The target is an HTH arsR-type domain-containing protein from Actinomycetes.

Target sequence: MTLTRAERIELLQAVADPVRWAVLEELADTTKCVCDIRKRVPVPANLLSYHLKVLRDTGLVTATRRGRWIDYALADDARRLMHAALPGGPAEGPA

Starting binder: SNPNIVPGIINGDPVAVVDMKKGELYVDKELYKELSEEEKEELKRQVKEQSGFSSETIDKMFKDAKPIESIDDDILEYAQIKYSMLKEQQ

A model of the two together, with the target as the first chain:
Amino acid sequence: MTLTRAERIELLQAVADPVRWAVLEELADTTKCVCDIRKRVPVPANLLSYHLKVLRDTGLVTATRRGRWIDYALADDARRLMHAALPGGPAEGPA
Amino acid sequence: SNPNIVPGIINGDPVAVVDMKKGELYVDKELYKELSEEEKEELKRQVKEQSGFSSETIDKMFKDAKPIESIDDDILEYAQIKYSMLKEQQ
């Protein structure tokens, strides 16, 4: 997957928000429901929902249904995407 | 600050989500079947208090309830976040 300059900037903008940064930290090594995320990121519902949507839409976070619950996790390639987005960072490979 | 999405809570569990814009109720069908009539009436009271809908409208919404699996992910996520905020206030 090849990232354009615009896509790299969009990824960095997604990460560079204090709330989104905190959410990414909570998901760094484990899947969490929204209740567990909110223990460390206690913001109003509409604000957290907005930030989770930004993270999903940029491909950094996945949401998976488990009955009436939603579990959040870092996308499998989230770390690679963030590294590839950095100025002068590693170019994406053929695979 | 009144989003159109409201969780319904029984015994501390989010058993339902109301989309007030569409006038639709989504329920976890297995949990809803297990609710007593008193618990179902409590759920209706929560919806009425938060929505301002008439009792007739609320009765129709419950009669026409949809499975929670059919709700959009964005809407369910918002409801889950709002549920967690309300739970922390208690």

Every structure and binding effect described here comes from computation, not from measurement.

The first candidate, Tyr78Phe in the binder's fourth helix, is predicted to be harmless but no help. Tyrosine lies against target Ala45, Asn46 and Ser49, while phenylalanine keeps only Ser49. The hydroxyl seems dispensable, and the parent sequence stays as it is.

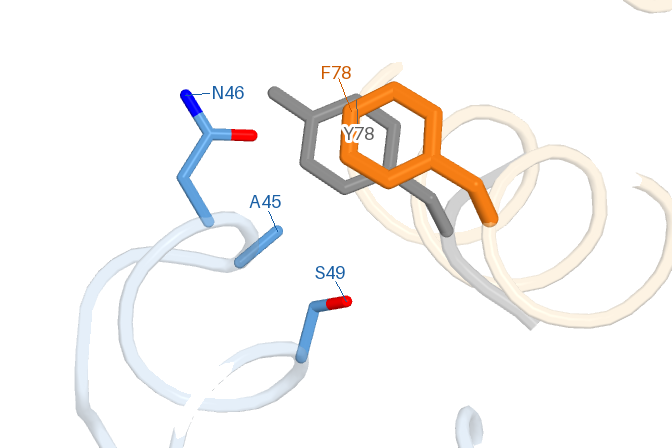
Tyr78Phe beside target Ala45, Asn46 and Ser49, with the old side chain gray, the new one orange and target residues blue. Each close-up shows one of several predicted models, with close polar atoms joined by dashes; the text counts only contacts that most of the models share.

With Asp74Met, predicted affinity falls. This helical aspartate forms a salt bridge with target Arg56, and the variant cannot be placed reliably on the target. Neutral methionine probably leaves the arginine short of a charged partner.

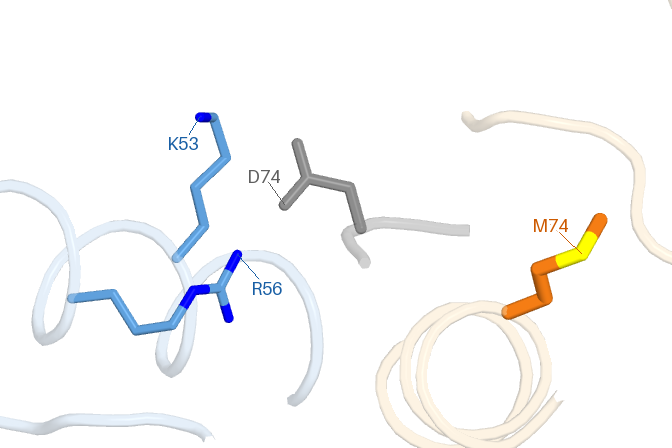
Asp74Met overlaid on the parent pose, near target Lys53 and Arg56.

Gln80Asn is predicted to bind better and becomes the parent sequence. Glutamine, in the same helix, hydrogen bonds to the backbone of target Arg68 and rests against Trp69. Asparagine keeps both and adds a hydrogen bond to the target's Ile70 backbone. Being one carbon shorter apparently puts the amide in better register with the target's main chain.

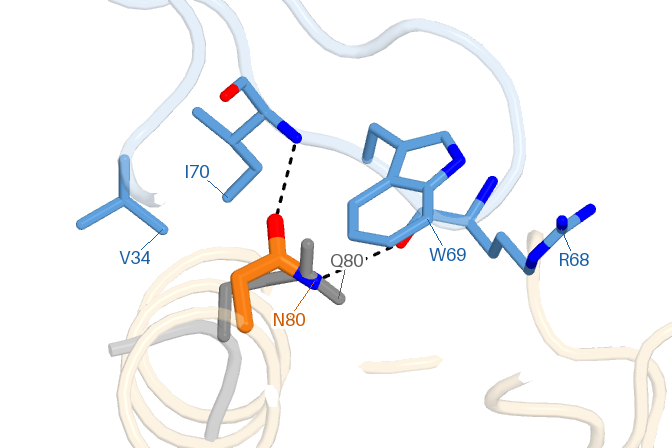
Gln80Asn with target Val34, Arg68, Trp69 and Ile70.

Combining Leu76Ile and Ser84Asn sends computed binding sharply down. In the parent's fourth helix, Leu76 fits against target Arg65, Arg68 and Ile70, while Ser84 touches target Cys35 and hydrogen bonds to Arg38. The variant has no dependable pose. Isoleucine's branching near the backbone or asparagine's extra bulk could be responsible, but the pair doesn't separate them.

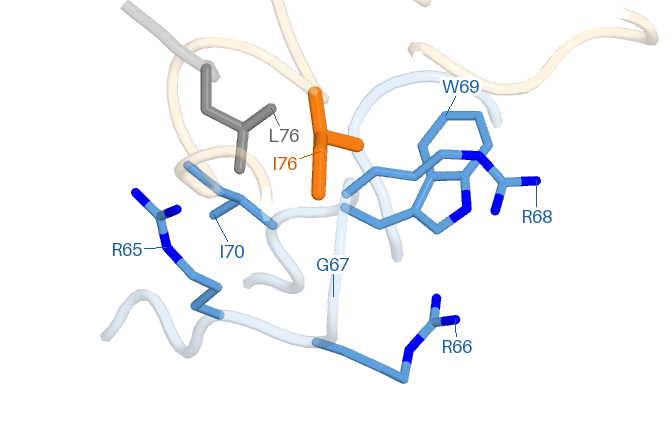
Leu76Ile overlaid on the parent pose, near target Arg65, Arg68 and Ile70.

The candidate carrying Glu77Arg and Tyr83His is expected to be a much weaker binder. On that helix, Glu77 pairs with target Arg56 and hydrogen bonds to Tyr72, and Tyr83 leans on target Trp69. No convincing complex emerges after the change. Putting a positive charge opposite Arg56 is a plausible cause, though the smaller ring at 83 may also contribute.

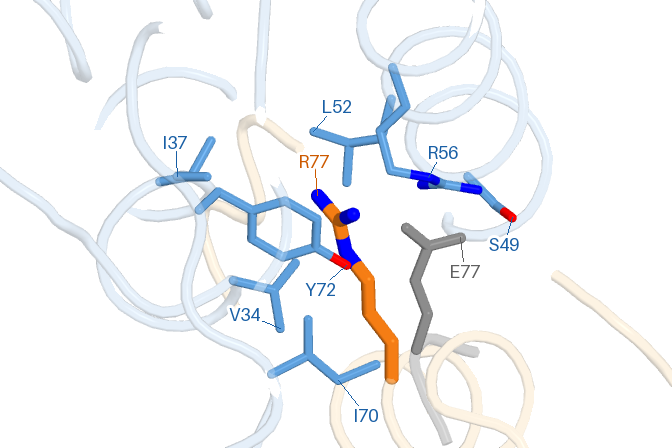
Glu77Arg overlaid on the parent pose, near target Leu52, Arg56 and Tyr72.

Glu69Gln leaves predicted affinity about level and is not kept. This binder loop residue hydrogen bonds to target Arg65 through its backbone, whereas glutamine only grazes it. Around target Arg68, binder Asp13 gains a salt bridge as Pro14 loses a backbone hydrogen bond. The negative charge at 69 looks unnecessary.

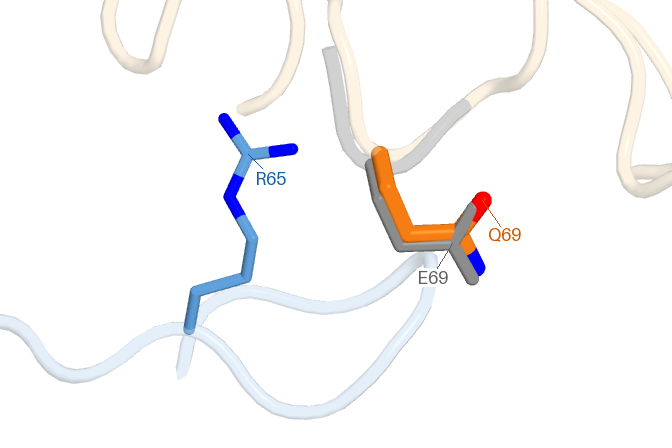
Glu69Gln beside target Arg65.

Ser84Gly is predicted to be very harmful. Glycine removes the side chain that meets target Cys35 and Arg38, and the binder's placement becomes uncertain. Its flexibility also tends to destabilize helices, so the cost may come from both lost contact and a looser helix.

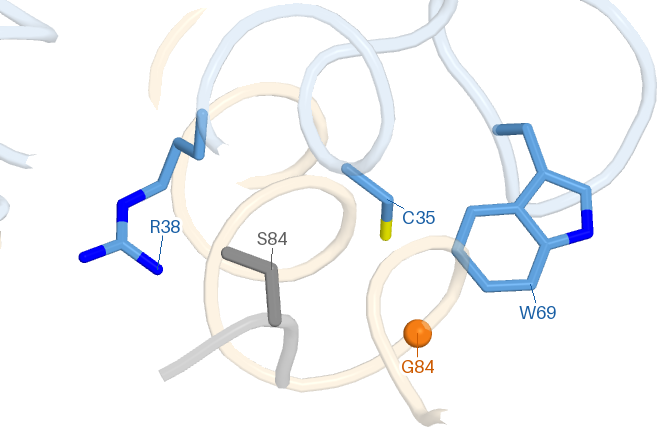
Ser84Gly overlaid on the parent pose, near target Cys35, Arg38 and Trp69.

Computed binding goes up with Asp28Glu, which joins Gln80Asn in the parent sequence. The loop aspartate makes a salt bridge with target Arg68, yet the longer glutamate hardly reaches that residue. Elsewhere, binder Asp73 settles against target Ile70, and binder Ser84 trades its hydrogen bond to target Arg38 for packing. The contacts offer no clear explanation for the gain.

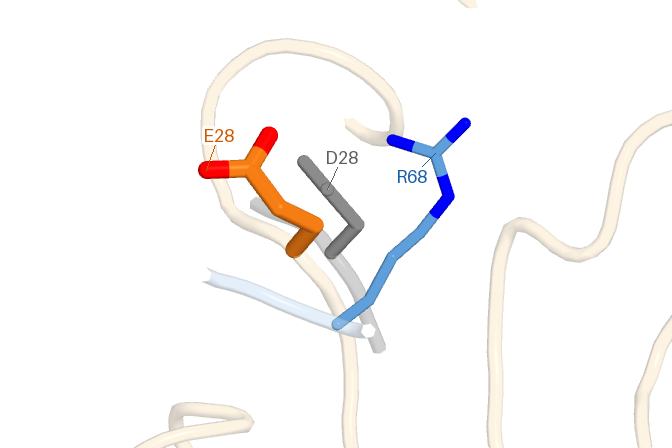
Asp28Glu beside target Arg68.

For Asn80Leu, predicted affinity falls steeply. Asparagine nestles against target Val34 and Trp69 while hydrogen bonding to the Arg68 and Ile70 backbone. Leucine touches those last two residues but cannot supply the bonds. Although similar in shape, it probably covers polar backbone groups without satisfying them.

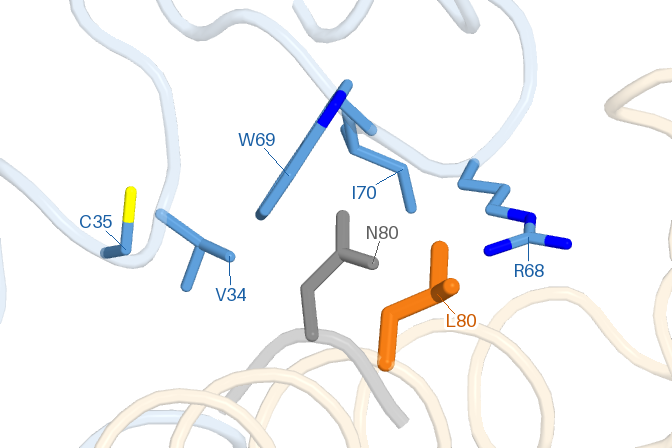
Asn80Leu with target Val34, Arg68, Trp69 and Ile70.

Asp73Trp is predicted to bind far worse. Near the start of the fourth helix, aspartate pairs with target Arg65 and lies against Ile70. With tryptophan, no trustworthy pose is found. Losing the charge and inserting a bulky ring are both likely penalties.

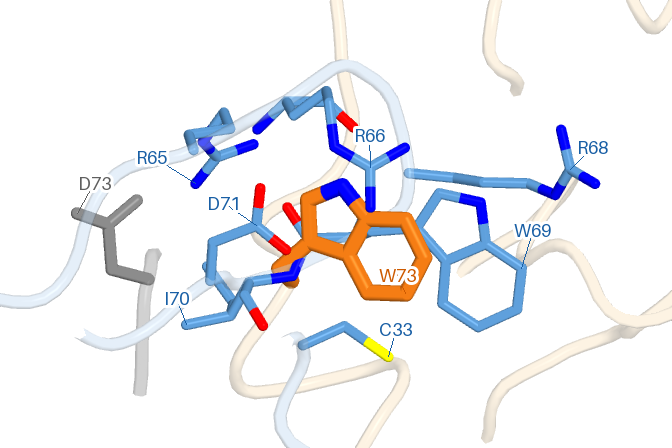
Asp73Trp overlaid on the parent pose, near target Arg65, Arg68 and Ile70.

Ile68Leu is expected to give a weaker binder. In this loop, either residue makes a backbone hydrogen bond to target Arg65 and packs against Arg68. The losses are farther away, where binder Ile81, Ser84 and Met85 part from target Leu48, Arg38 and Ala45, respectively. The loop's shape may influence how the helix sits.

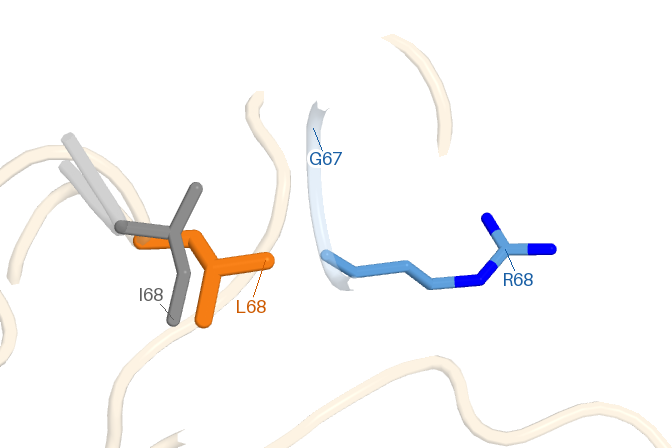
Ile68Leu beside target Gly67 and Arg68.

Computed binding drops a long way with Asn80Met. Methionine lacks the amide that bonds to the backbone of target Arg68 and Ile70, and the complex is no longer modelled with confidence. Together with the leucine and glutamine results, this suggests that the position needs polarity first and the proper length second.

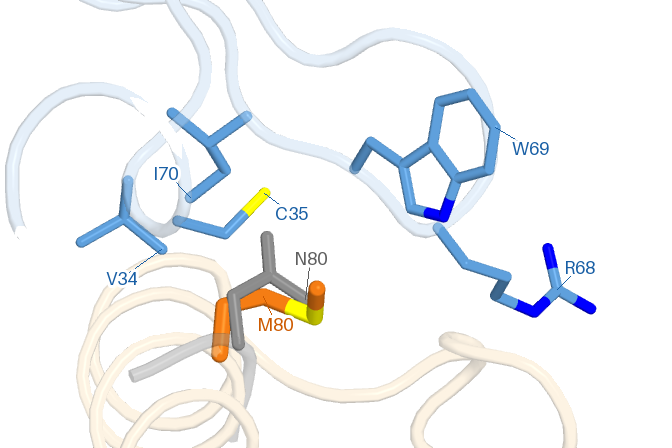
Asn80Met with target Val34, Arg68, Trp69 and Ile70.

Asn2Ala, in the binder's N-terminal loop, is predicted to be harmful. Asparagine only brushes target Asn46, and alanine makes no lasting contact. Binder Asp73 loses touch with target Ile70, while binder Glu69 and Ser84 gain hydrogen bonds to target Arg65 and Arg38. These mixed shifts don't account for the decline.

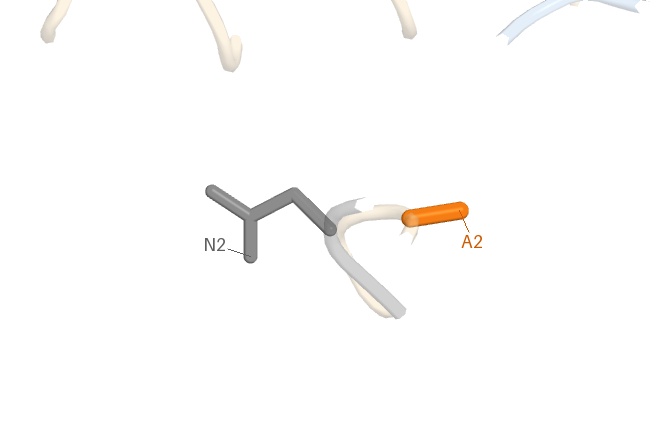
Asn2Ala, with no target residue near enough to draw.

Leu76Glu is predicted to bind much worse. Leucine packs against target Arg65, Arg68 and Ile70, and the glutamate variant finds no reliable position. Nearby arginines might seem to invite an acid, but their side chains also have long hydrocarbon stretches. With Ile70, these probably form a surface better suited to a nonpolar partner.

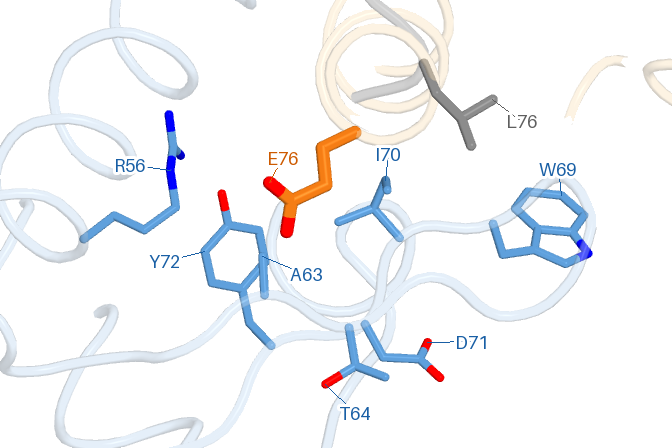
Leu76Glu overlaid on the parent pose, near target Arg56, Ile70 and Tyr72.

Predicted affinity falls with Asp72Glu, in the loop just before the fourth helix. Both acids barely reach target Arg65, but binder Asp73, Ile81 and Ser84 lose their packing against target Ile70, Leu48 and Arg38. Aspartate often caps the start of a helix better than glutamate, so the effect could be indirect.

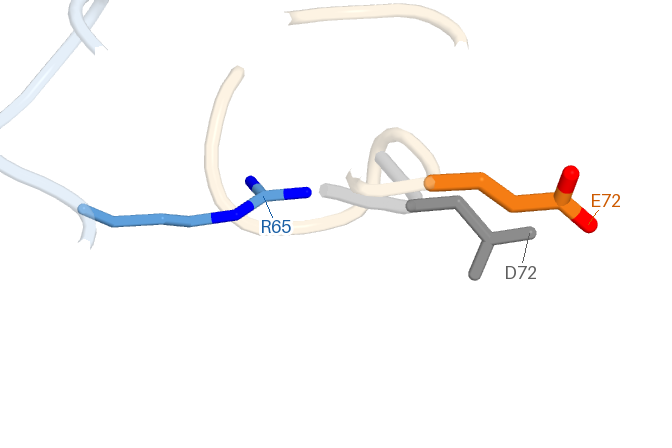
Asp72Glu beside target Arg65.

Glu77His is expected to be a far weaker binder. Histidine keeps the hydrogen bond to target Tyr72 and adds one to Ser49, but gives up glutamate's salt bridge with Arg56 and its packing on Ile70. Binder Ile81 also leaves target Leu48. The new hydrogen bond seems a poor substitute for the charge pair, consistent with the earlier candidate containing Glu77Arg.

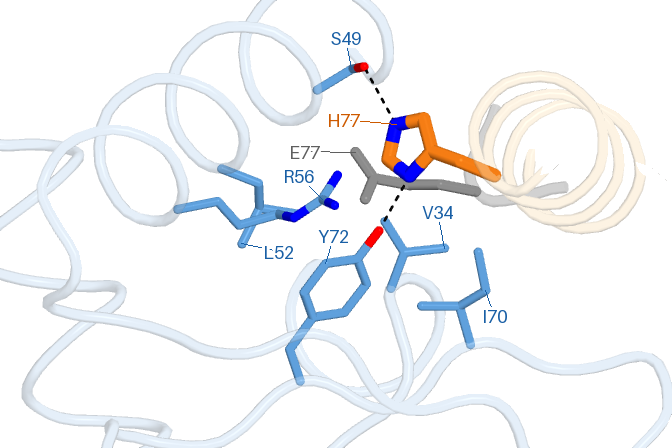
Glu77His with target Ser49, Arg56, Ile70 and Tyr72.

With Pro14Leu and Glu69Ile together, predicted affinity rises greatly, and both are kept. In the binder's second strand, leucine preserves proline's backbone hydrogen bond to target Arg68 and its packing on Trp69. In the loop, isoleucine makes a backbone hydrogen bond to target Arg65, which glutamate scarcely touches in this parent. Leucine may suit the strand better, and isoleucine may steady the loop, but neither is tested alone.

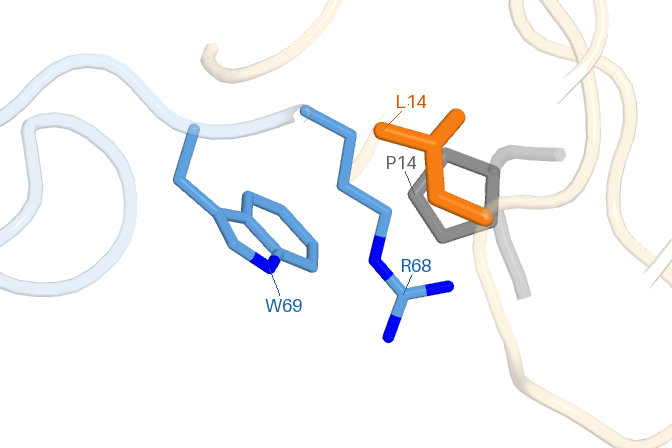
Pro14Leu beside target Arg68 and Trp69.

The best design overall carries Pro14Leu, Asp28Glu, Glu69Ile and Gln80Asn. Its interface is modelled with confidence, and it is predicted to bind far better than the starting binder.

Final binder: SNPNIVPGIINGDLVAVVDMKKGELYVEKELYKELSEEEKEELKRQVKEQSGFSSETIDKMFKDAKPIISIDDDILEYANIKYSMLKEQQ

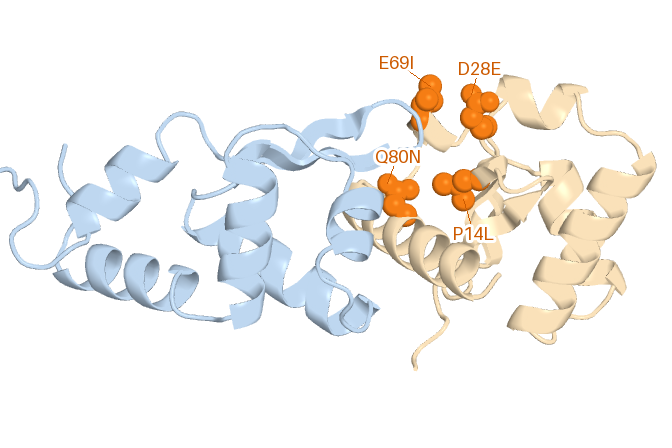
The whole final complex, with the target pale blue, the binder pale orange and side chains that differ from the start as orange spheres.

For this target, the predictions favor a binder whose fourth helix combines charge pairing with closely fitted side chains. They favor acids at binder positions 73 and 77, facing target Arg65 and Arg56, and retaining Asp74, which pairs with Arg56 in the starting design. Position 80 does best with asparagine's short amide against the target backbone, position 76 with nonpolar leucine, and position 84 with serine beside target Cys35 and Arg38. Either tyrosine or phenylalanine serves at 78. Binder Ile81, Tyr83 and Met85 add packing, though none is varied alone.

Outside that helix, the favored design has binder Ile68, Ile69 and Ile71 making backbone hydrogen bonds to target Arg65, with binder Leu14 against target Trp69 and binder Asp13 and Glu28 beside target Arg68. The predictions argue against removing the helix's acids at 73, 74 or 77, or placing a charge at 76, a hydrophobic side chain at 80 or glycine at 84. Even conservative loop substitutions deserve caution, since Ile68Leu and Asp72Glu both lower computed binding.